The target was the eCIS core domain-containing protein from Actinoplanes nipponensis.

Target sequence: MRTNRDVLDHGPGTPMTLENVQAIAGRMGIDLRDVDVVIITDPEEIRYLDHMDAGAYTPSELHGAQIRLGPASFADEESLAATIAHEHTHVRQQRDGEHLSRPLRELEDTAYASEGPALERLRDNQP

Starting minibinder sequence: NKKKKKLRDLAIFLGDLKVILKKIIQAMKEDDENKEELKKAKKIAEELIKITKEEMKKLMEEMDQ

Predicted complex (target, then binder):
């Protein structure tokens, strides 16, 4: 996987824009209109992501649904699609209260399991 | 392990603080009557963001040793 630093230094494989995030989500049937999607530019946050080998994270829903995407999420179109599906699964889990009663491992397993079907939908709905 | 969990918790808190700050800034545009209280809240959120980032940096440096 390309790191957040690598994507910053050598360029993304898909546009680092909210318009592109929304278009990719739409091709997978994922509605992000009620989610605050942020493309991370803060260097300290980017260092955190690379330290954790992560492209994105989902903060708590206490202040509204949010997905924070680092540069690594934009390595290529399928990386972005998989990340959106994964993080949106966490948003849904928070809205349904699953994070209060289920082990973190089960929550992550569900999010990883959502990626394959989402990628199939993306490929079936080529622009 | 404990440091990795703490770092993750700090990152989640940072993201939440940034949403709170965004909401305070928007409220300041819409509410003249509470502007002084909103200014105080903004300053507190900004300071917490700064402190949280400093703690994350320190923790990452400790984990790299």
């Amino acid at each position: 996987m390309r790191t957040n630093r690598d994507v910053l230094d050598h360029g993304p494989g898909t546009p680092m824009t909210l318009e592109n995030v929304q278009a990719i989500a739409g091709r997978m049937g994922i509605d992000l209109r009620d989610v605050d999607v942020v493309i991370i530019t803060d260097p300290e946050e980017i260092r955190y992501l690379d330290h954790m080998d992560a492209g994105a994270y989902t903060p708590s829903e206490l202040h509204g649904a949010q997905i924070r995407l680092g540069p690594a999420s934009f390595a290529d179109e399928e990386s972005l699609a998989a990340t959106i599906a994964h993080e949106h699964t966490h948003v849904r889990q928070q809205r349904d209260g699953e994070h209060l009663s289920r082990p973190l491992r089960e929550l992550e397993d569900t999010a990883y399991a959502s990626e394959g079907p989402a990628l199939e939908r993306l490929r079936d709905n080529q622009p | 392990n404990k440091k990795k969990k703490k770092l993750r918790d700090l990152a989640i808190f940072l993201g939440d603080l940034k949403v709170i700050l965004k909401k305070i800034i928007q409220a300041m545009k819409e509410d003249d009557e509470n502007k002084e209280e909103l200014k105080k809240a903004k300053k507190i959120a900004e300071e917490l963001i700064k402190i949280t980032k400093e703690e994350m940096k320190k923790l990452m440096e400790e984990m790299d040793q």

All structures and binding outcomes below were predicted by computation, not measured.

## Candidate 1

The binder mutations K4T, L7H and G15I were predicted to weaken binding greatly. In the starting design, which remained the parent, these helix 1 positions all met the target: K4 lay against M52, L7 against Y48, and the G15 backbone hydrogen-bonded to Q66. The candidate could not be placed reliably, leaving the responsible mutation unknown.

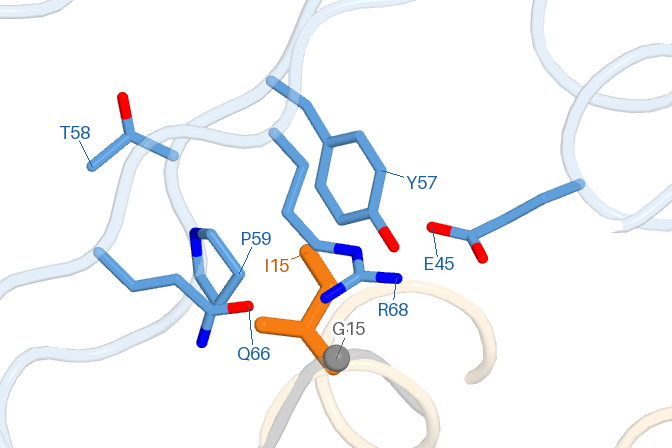
G15I overlaid on the parent's pose near target Y57, P59 and Q66, with the old residue gray, the new one orange and the target's residues blue. In every panel, a dashed line is a polar contact in that particular model; only those that persist from model to model count as bonds in the text.

## Candidate 2

With L7Y, I12V and K53R, predicted binding was sharply reduced. In the parent, L7 touched target Y48, I12 rested on target P59 and S60, and K53 in helix 2 formed a salt bridge with target D42. Although the mutations kept each position's charge, no dependable complex emerged.

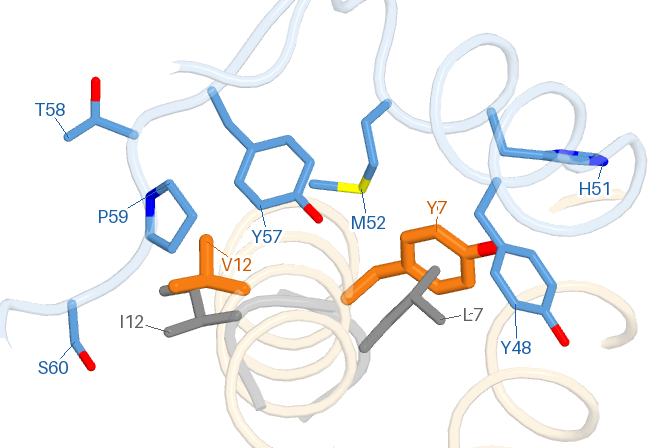
L7Y and I12V with target Y48, M52, P59 and S60.

## Candidate 3

K22R, in helix 1, was predicted to strengthen binding. Both lysine and arginine formed a salt bridge with target D36, so the contacts did not explain the gain, though arginine's broader charged group may have paired better with the carboxylate. This candidate became the parent.

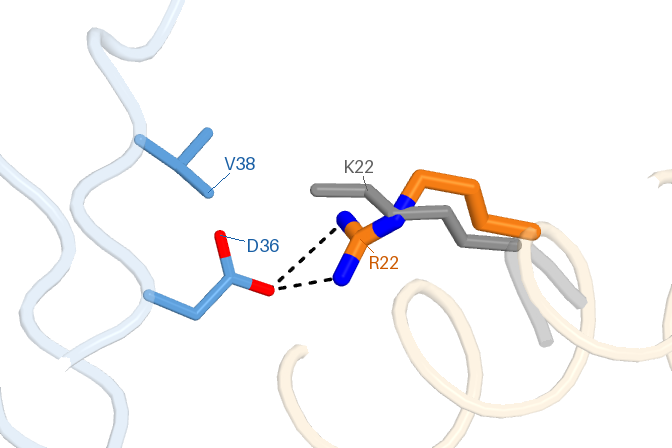
K22R beside target D36 and V38.

## Candidate 4

The predicted effect of I12F was strongly negative. Isoleucine had sat against target loop residues P59 and S60, whereas the phenylalanine variant had no reliable placement. The ring may have been too large for the space available in this parent.

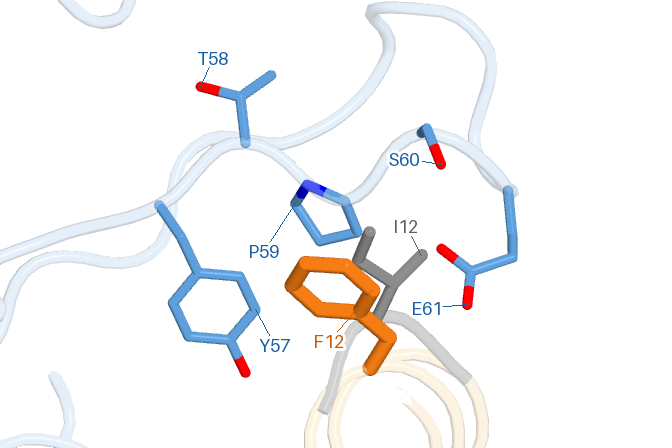
I12F near target Y57, P59 and S60.

## Candidate 5

A11N, I12L and M60V together greatly reduced predicted binding. Binder A11 had contacted target Y48 and Y57, I12 the target loop at P59, and M60, in helix 2, target R47, Y48 and H51. Valine plausibly lacked methionine's reach, but the complex was too uncertain to interpret and the mutations were not separated.

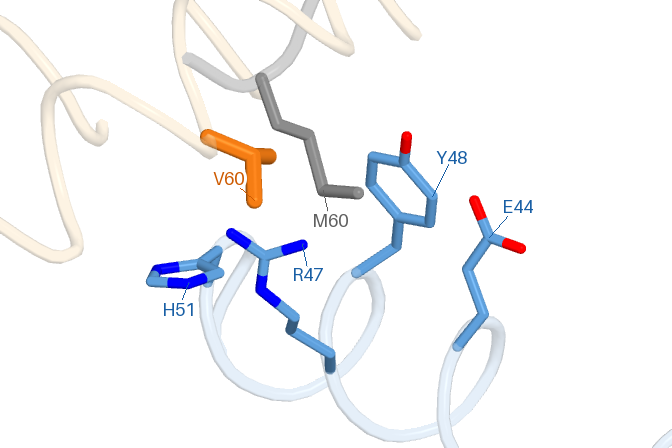
M60V with target R47, Y48 and H51.

## Candidate 6

A11S alone was predicted to weaken binding severely. Alanine had nestled against target Y48 while its backbone hydrogen-bonded to target Y57. With serine, no trustworthy pose was found. As with the earlier asparagine, a polar group may have been costly to bury against the aromatic ring.

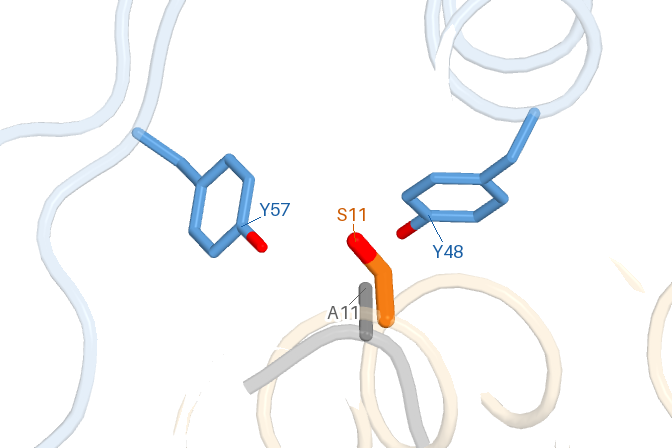
A11S with target Y48 and Y57.

## Candidate 7

R8Q with K18R had a large negative predicted effect. In helix 1 of the parent, R8 touched target L104, and K18 formed salt bridges with target D42 and E45 close to the target's positive R68. A bulkier cation might have fitted poorly there, but the candidate's placement was unresolved and R8Q could equally have been responsible.

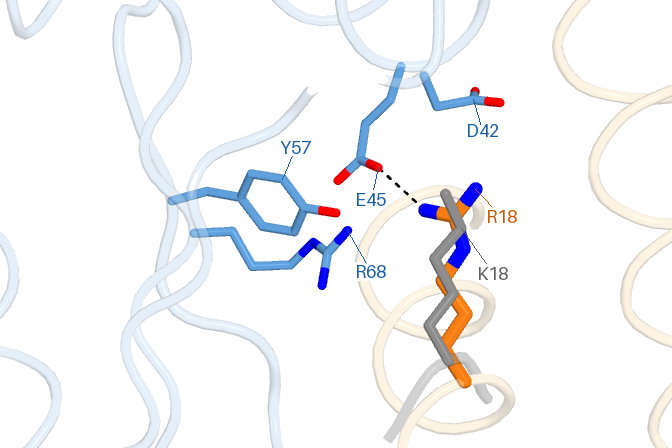
K18R among target D42, E45 and R68.

## Candidate 8

G15L and V19H greatly improved predicted binding. Glycine had offered only a backbone hydrogen bond to target Q66, whereas leucine packed against target P59, H63 and R68. Binder H19 kept valine's contact with target H63 but not with Q66.

Further along helix 1, L7 and A11 left target Y48, R8 left target L104, L7 and R8 met target M52, and K4 gained a salt bridge to target D53. Leucine probably filled space that glycine had left open, although neither mutation was tested alone. Both were carried forward.

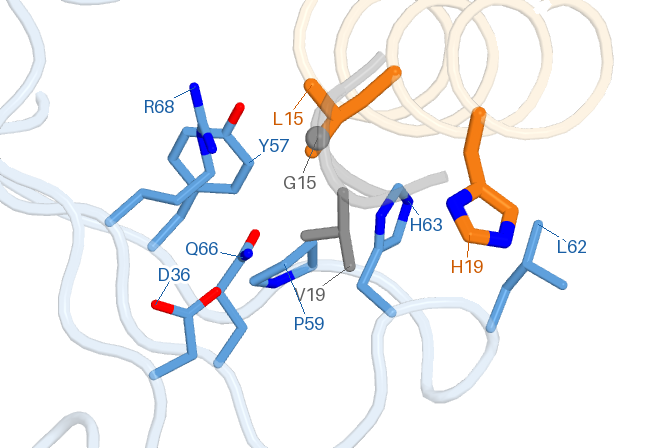
G15L and V19H with target P59, H63, Q66 and R68.

## Candidate 9

Introduced alone into the new parent, L7Y was predicted to weaken binding greatly. Leucine had lain against H51 and M52 on a target helix, and the tyrosine variant could not be positioned with confidence. Its size or its polar hydroxyl may have been the obstacle.

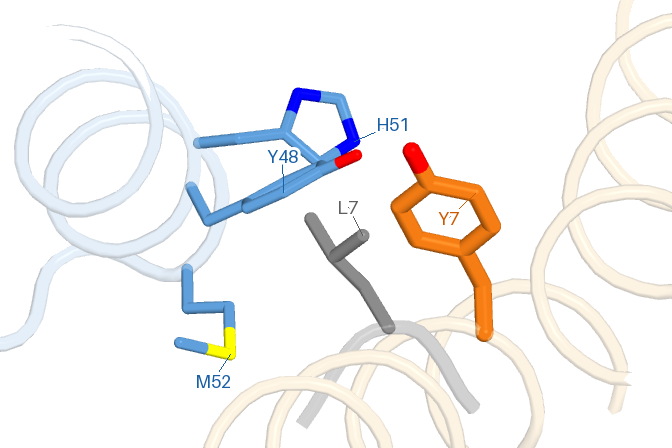
L7Y beside target Y48, H51 and M52.

## Candidate 10

Under K4I, R8A and L15I, predicted binding fell steeply, and no credible complex was obtained. Binder K4 and R8 had both touched target M52, and K4I removed the charge that paired with target D53. Isoleucine also branches nearer the backbone than leucine, which may have altered the fit against target P59, H63 and R68.

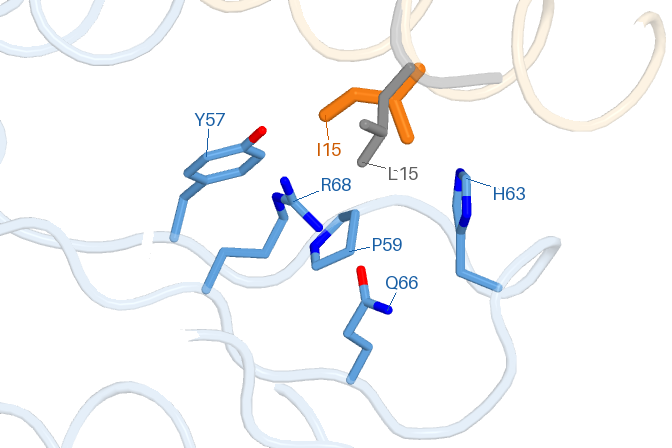
L15I overlaid on the parent's pose near target P59, H63 and R68.

## Candidate 11

The predicted effect of L7R, L15Q and D16E was strongly negative. Two interface leucines became charged or polar, and binder D16, which had hydrogen-bonded to target S60 and H63, was lengthened. Any of these could have disrupted the interface, and the new contacts could not be established.

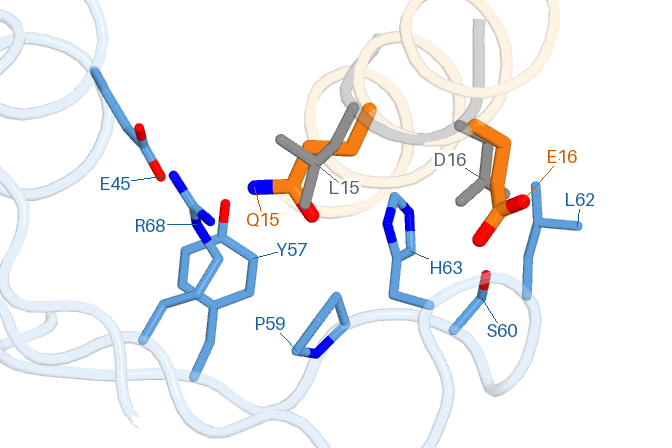
L15Q and D16E overlaid on the parent's pose near target P59, S60, L62 and H63.

## Candidate 12

I12L and L15T reduced predicted binding. Binder position 12 stayed against target Y57. Threonine gave up leucine's packing with target P59, H63 and R68, instead touching Y57 and making a backbone hydrogen bond to H63. Binder L7 and A11 returned to target Y48 as L14 left it. The new contacts apparently did not make up for the lost ones.

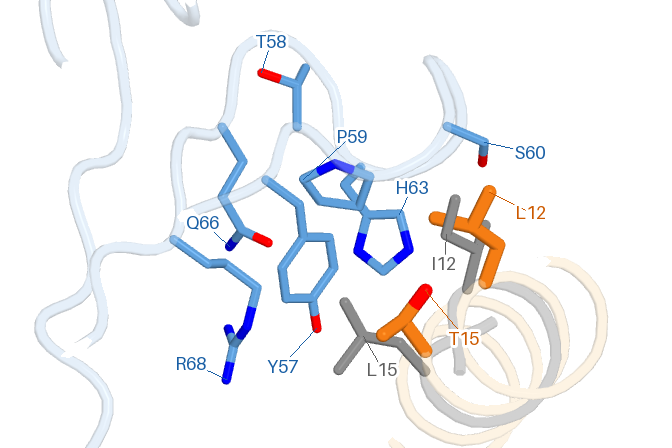
L15T and I12L with target Y57, P59, H63 and R68.

## Candidate 13

K5R, L15A, D32K and E37I were predicted to weaken binding greatly. Binder R5, K32 (in the loop) and I37 (in helix 2) made no lasting target contact. Alanine retained target P59 and R68 but no longer reached H63. The binder also shifted, breaking the salt bridge from its K4 to target D53. Shortening residue 15 was the likeliest cause, though it was not isolated.

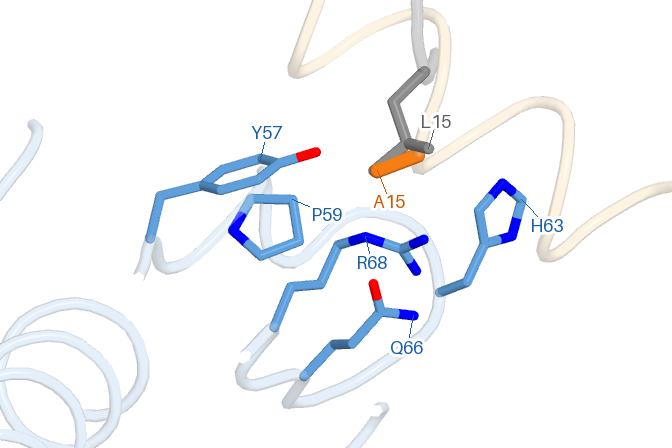
L15A near target P59, H63 and R68.

## Candidate 14

With L7F, F13L and K57E, predicted binding was improved. Binder F7 kept leucine's contacts with target H51 and M52 and added Y48. In helix 2, E57 formed a salt bridge with target R47 where lysine had made no stable contact, while position 13 stayed off the interface.

Either new interaction could have contributed. The tolerance of phenylalanine suggested that tyrosine's difficulty at position 7 lay in its hydroxyl, although the accompanying mutations differed. This candidate became the parent.

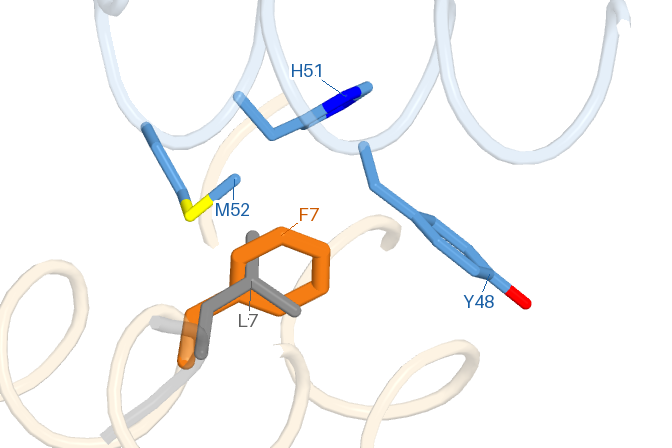
L7F beside target Y48, H51 and M52.

## Candidate 15

K2E, K3L, I12F and R22K had a positive predicted effect. Binder positions 2, 3 and 22 had no persistent target contact before or after, R22 having already lost its salt bridge. I12 had also disengaged in this parent, and F12 reached target Y57 and P59, while binder I20 gained contact with target L62.

I12F alone had been strongly unfavorable in candidate 4. The intervening mutations may have made room for the ring, although its contribution here was not isolated. All four mutations were kept.

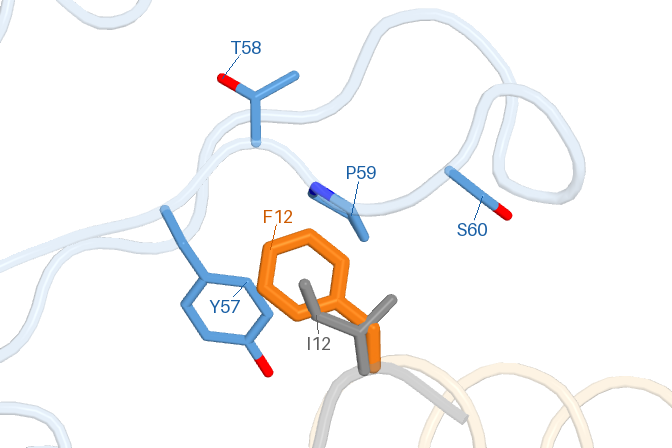
I12F with target Y57, T58, P59 and S60.

## Candidate 16

M56V, in helix 2, sharply reduced predicted binding. Valine still touched target Y48, as methionine had, but contacts changed elsewhere. Binder F12 and L15 lost target P59, K4 lost its hydrogen bond to the target H51 backbone, and E57 came near the like-charged target E44. The long, flexible methionine may have held the binder at an angle that suited both helices.

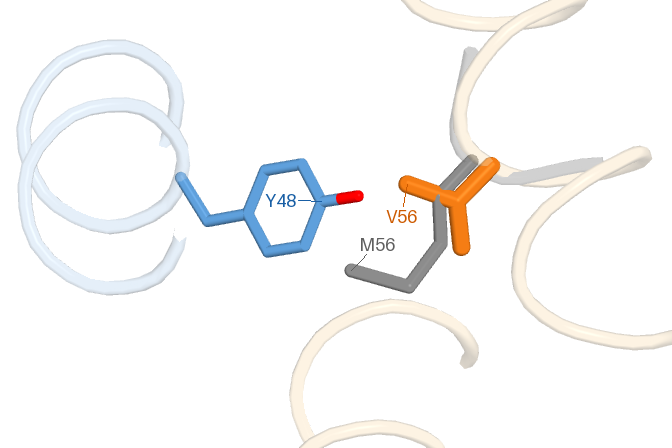
M56V beside target Y48.

## Candidate 17

F7I, L15A, M60D and M63R were predicted to weaken binding severely, and no reliable pose was found. The mutations shrank binder F7 and L15, both well packed in the parent, and put charges in place of methionines that had covered target R47, Y48 and H51. Lost nonpolar packing was a plausible shared cause.

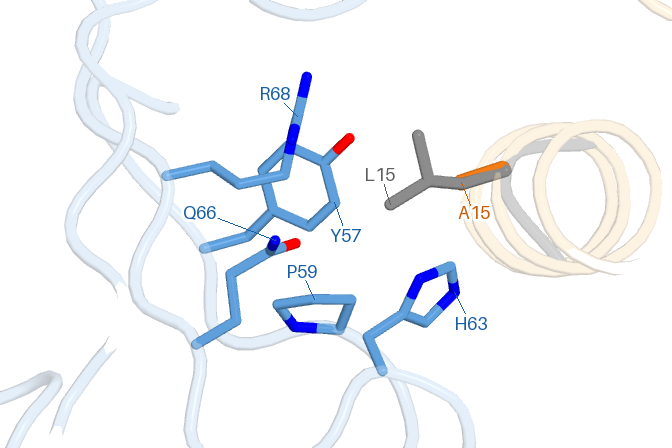
L15A overlaid on the parent's pose near target Y57, P59, H63 and R68.

## Final design and target preferences

Candidate 15 was the best design, with predicted binding greatly improved over the start. It carried K2E, K3L, L7F, I12F, F13L, G15L, V19H and K57E, with position 22 restored to lysine.

Final sequence: NELKKKFRDLAFLLLDLKHILKKIIQAMKEDDENKEELKKAKKIAEELIKITKEEMEKLMEEMDQ

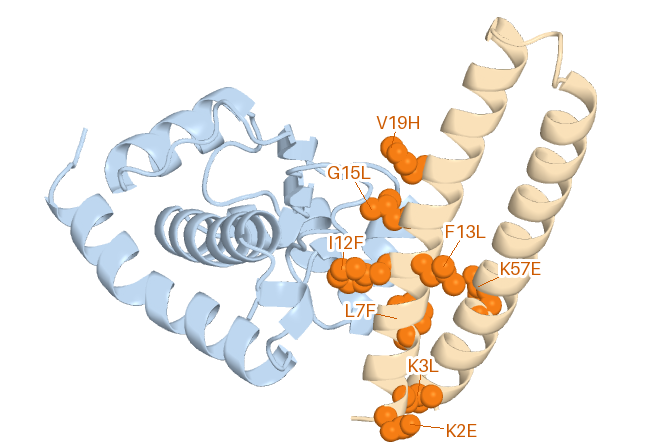
The final complex, with the target pale blue, the binder pale orange and side chains that differ from the start as orange spheres.

The predictions favored nonpolar coverage of two target regions. The target helix bearing Y48, H51 and M52 was met by binder F7, a small A11, L14 and the flexible M56, M60 and M63. The target loop from Y57 to H63 was met by binder F12, L15, H19 and I20. Designs with leucine at position 15 fared best, while phenylalanine at position 12 was accepted only after the interface had rearranged.

Complementary polar groups surrounded this packing. Binder K4 paired with target D53, binder K18 and K53 with target E44, and binder E57 with target R47. Binder D16 hydrogen-bonded to target S60 and H63, and binder D64 to target H51. None of these was tested individually.

The clearest things to avoid, each disfavored as a single mutation, were tyrosine at binder position 7, serine at 11 and valine at 56. With less certainty, because other mutations accompanied them, the predictions also disfavored smaller, polar or differently branched replacements for L15, and charged residues at positions 7, 60 and 63.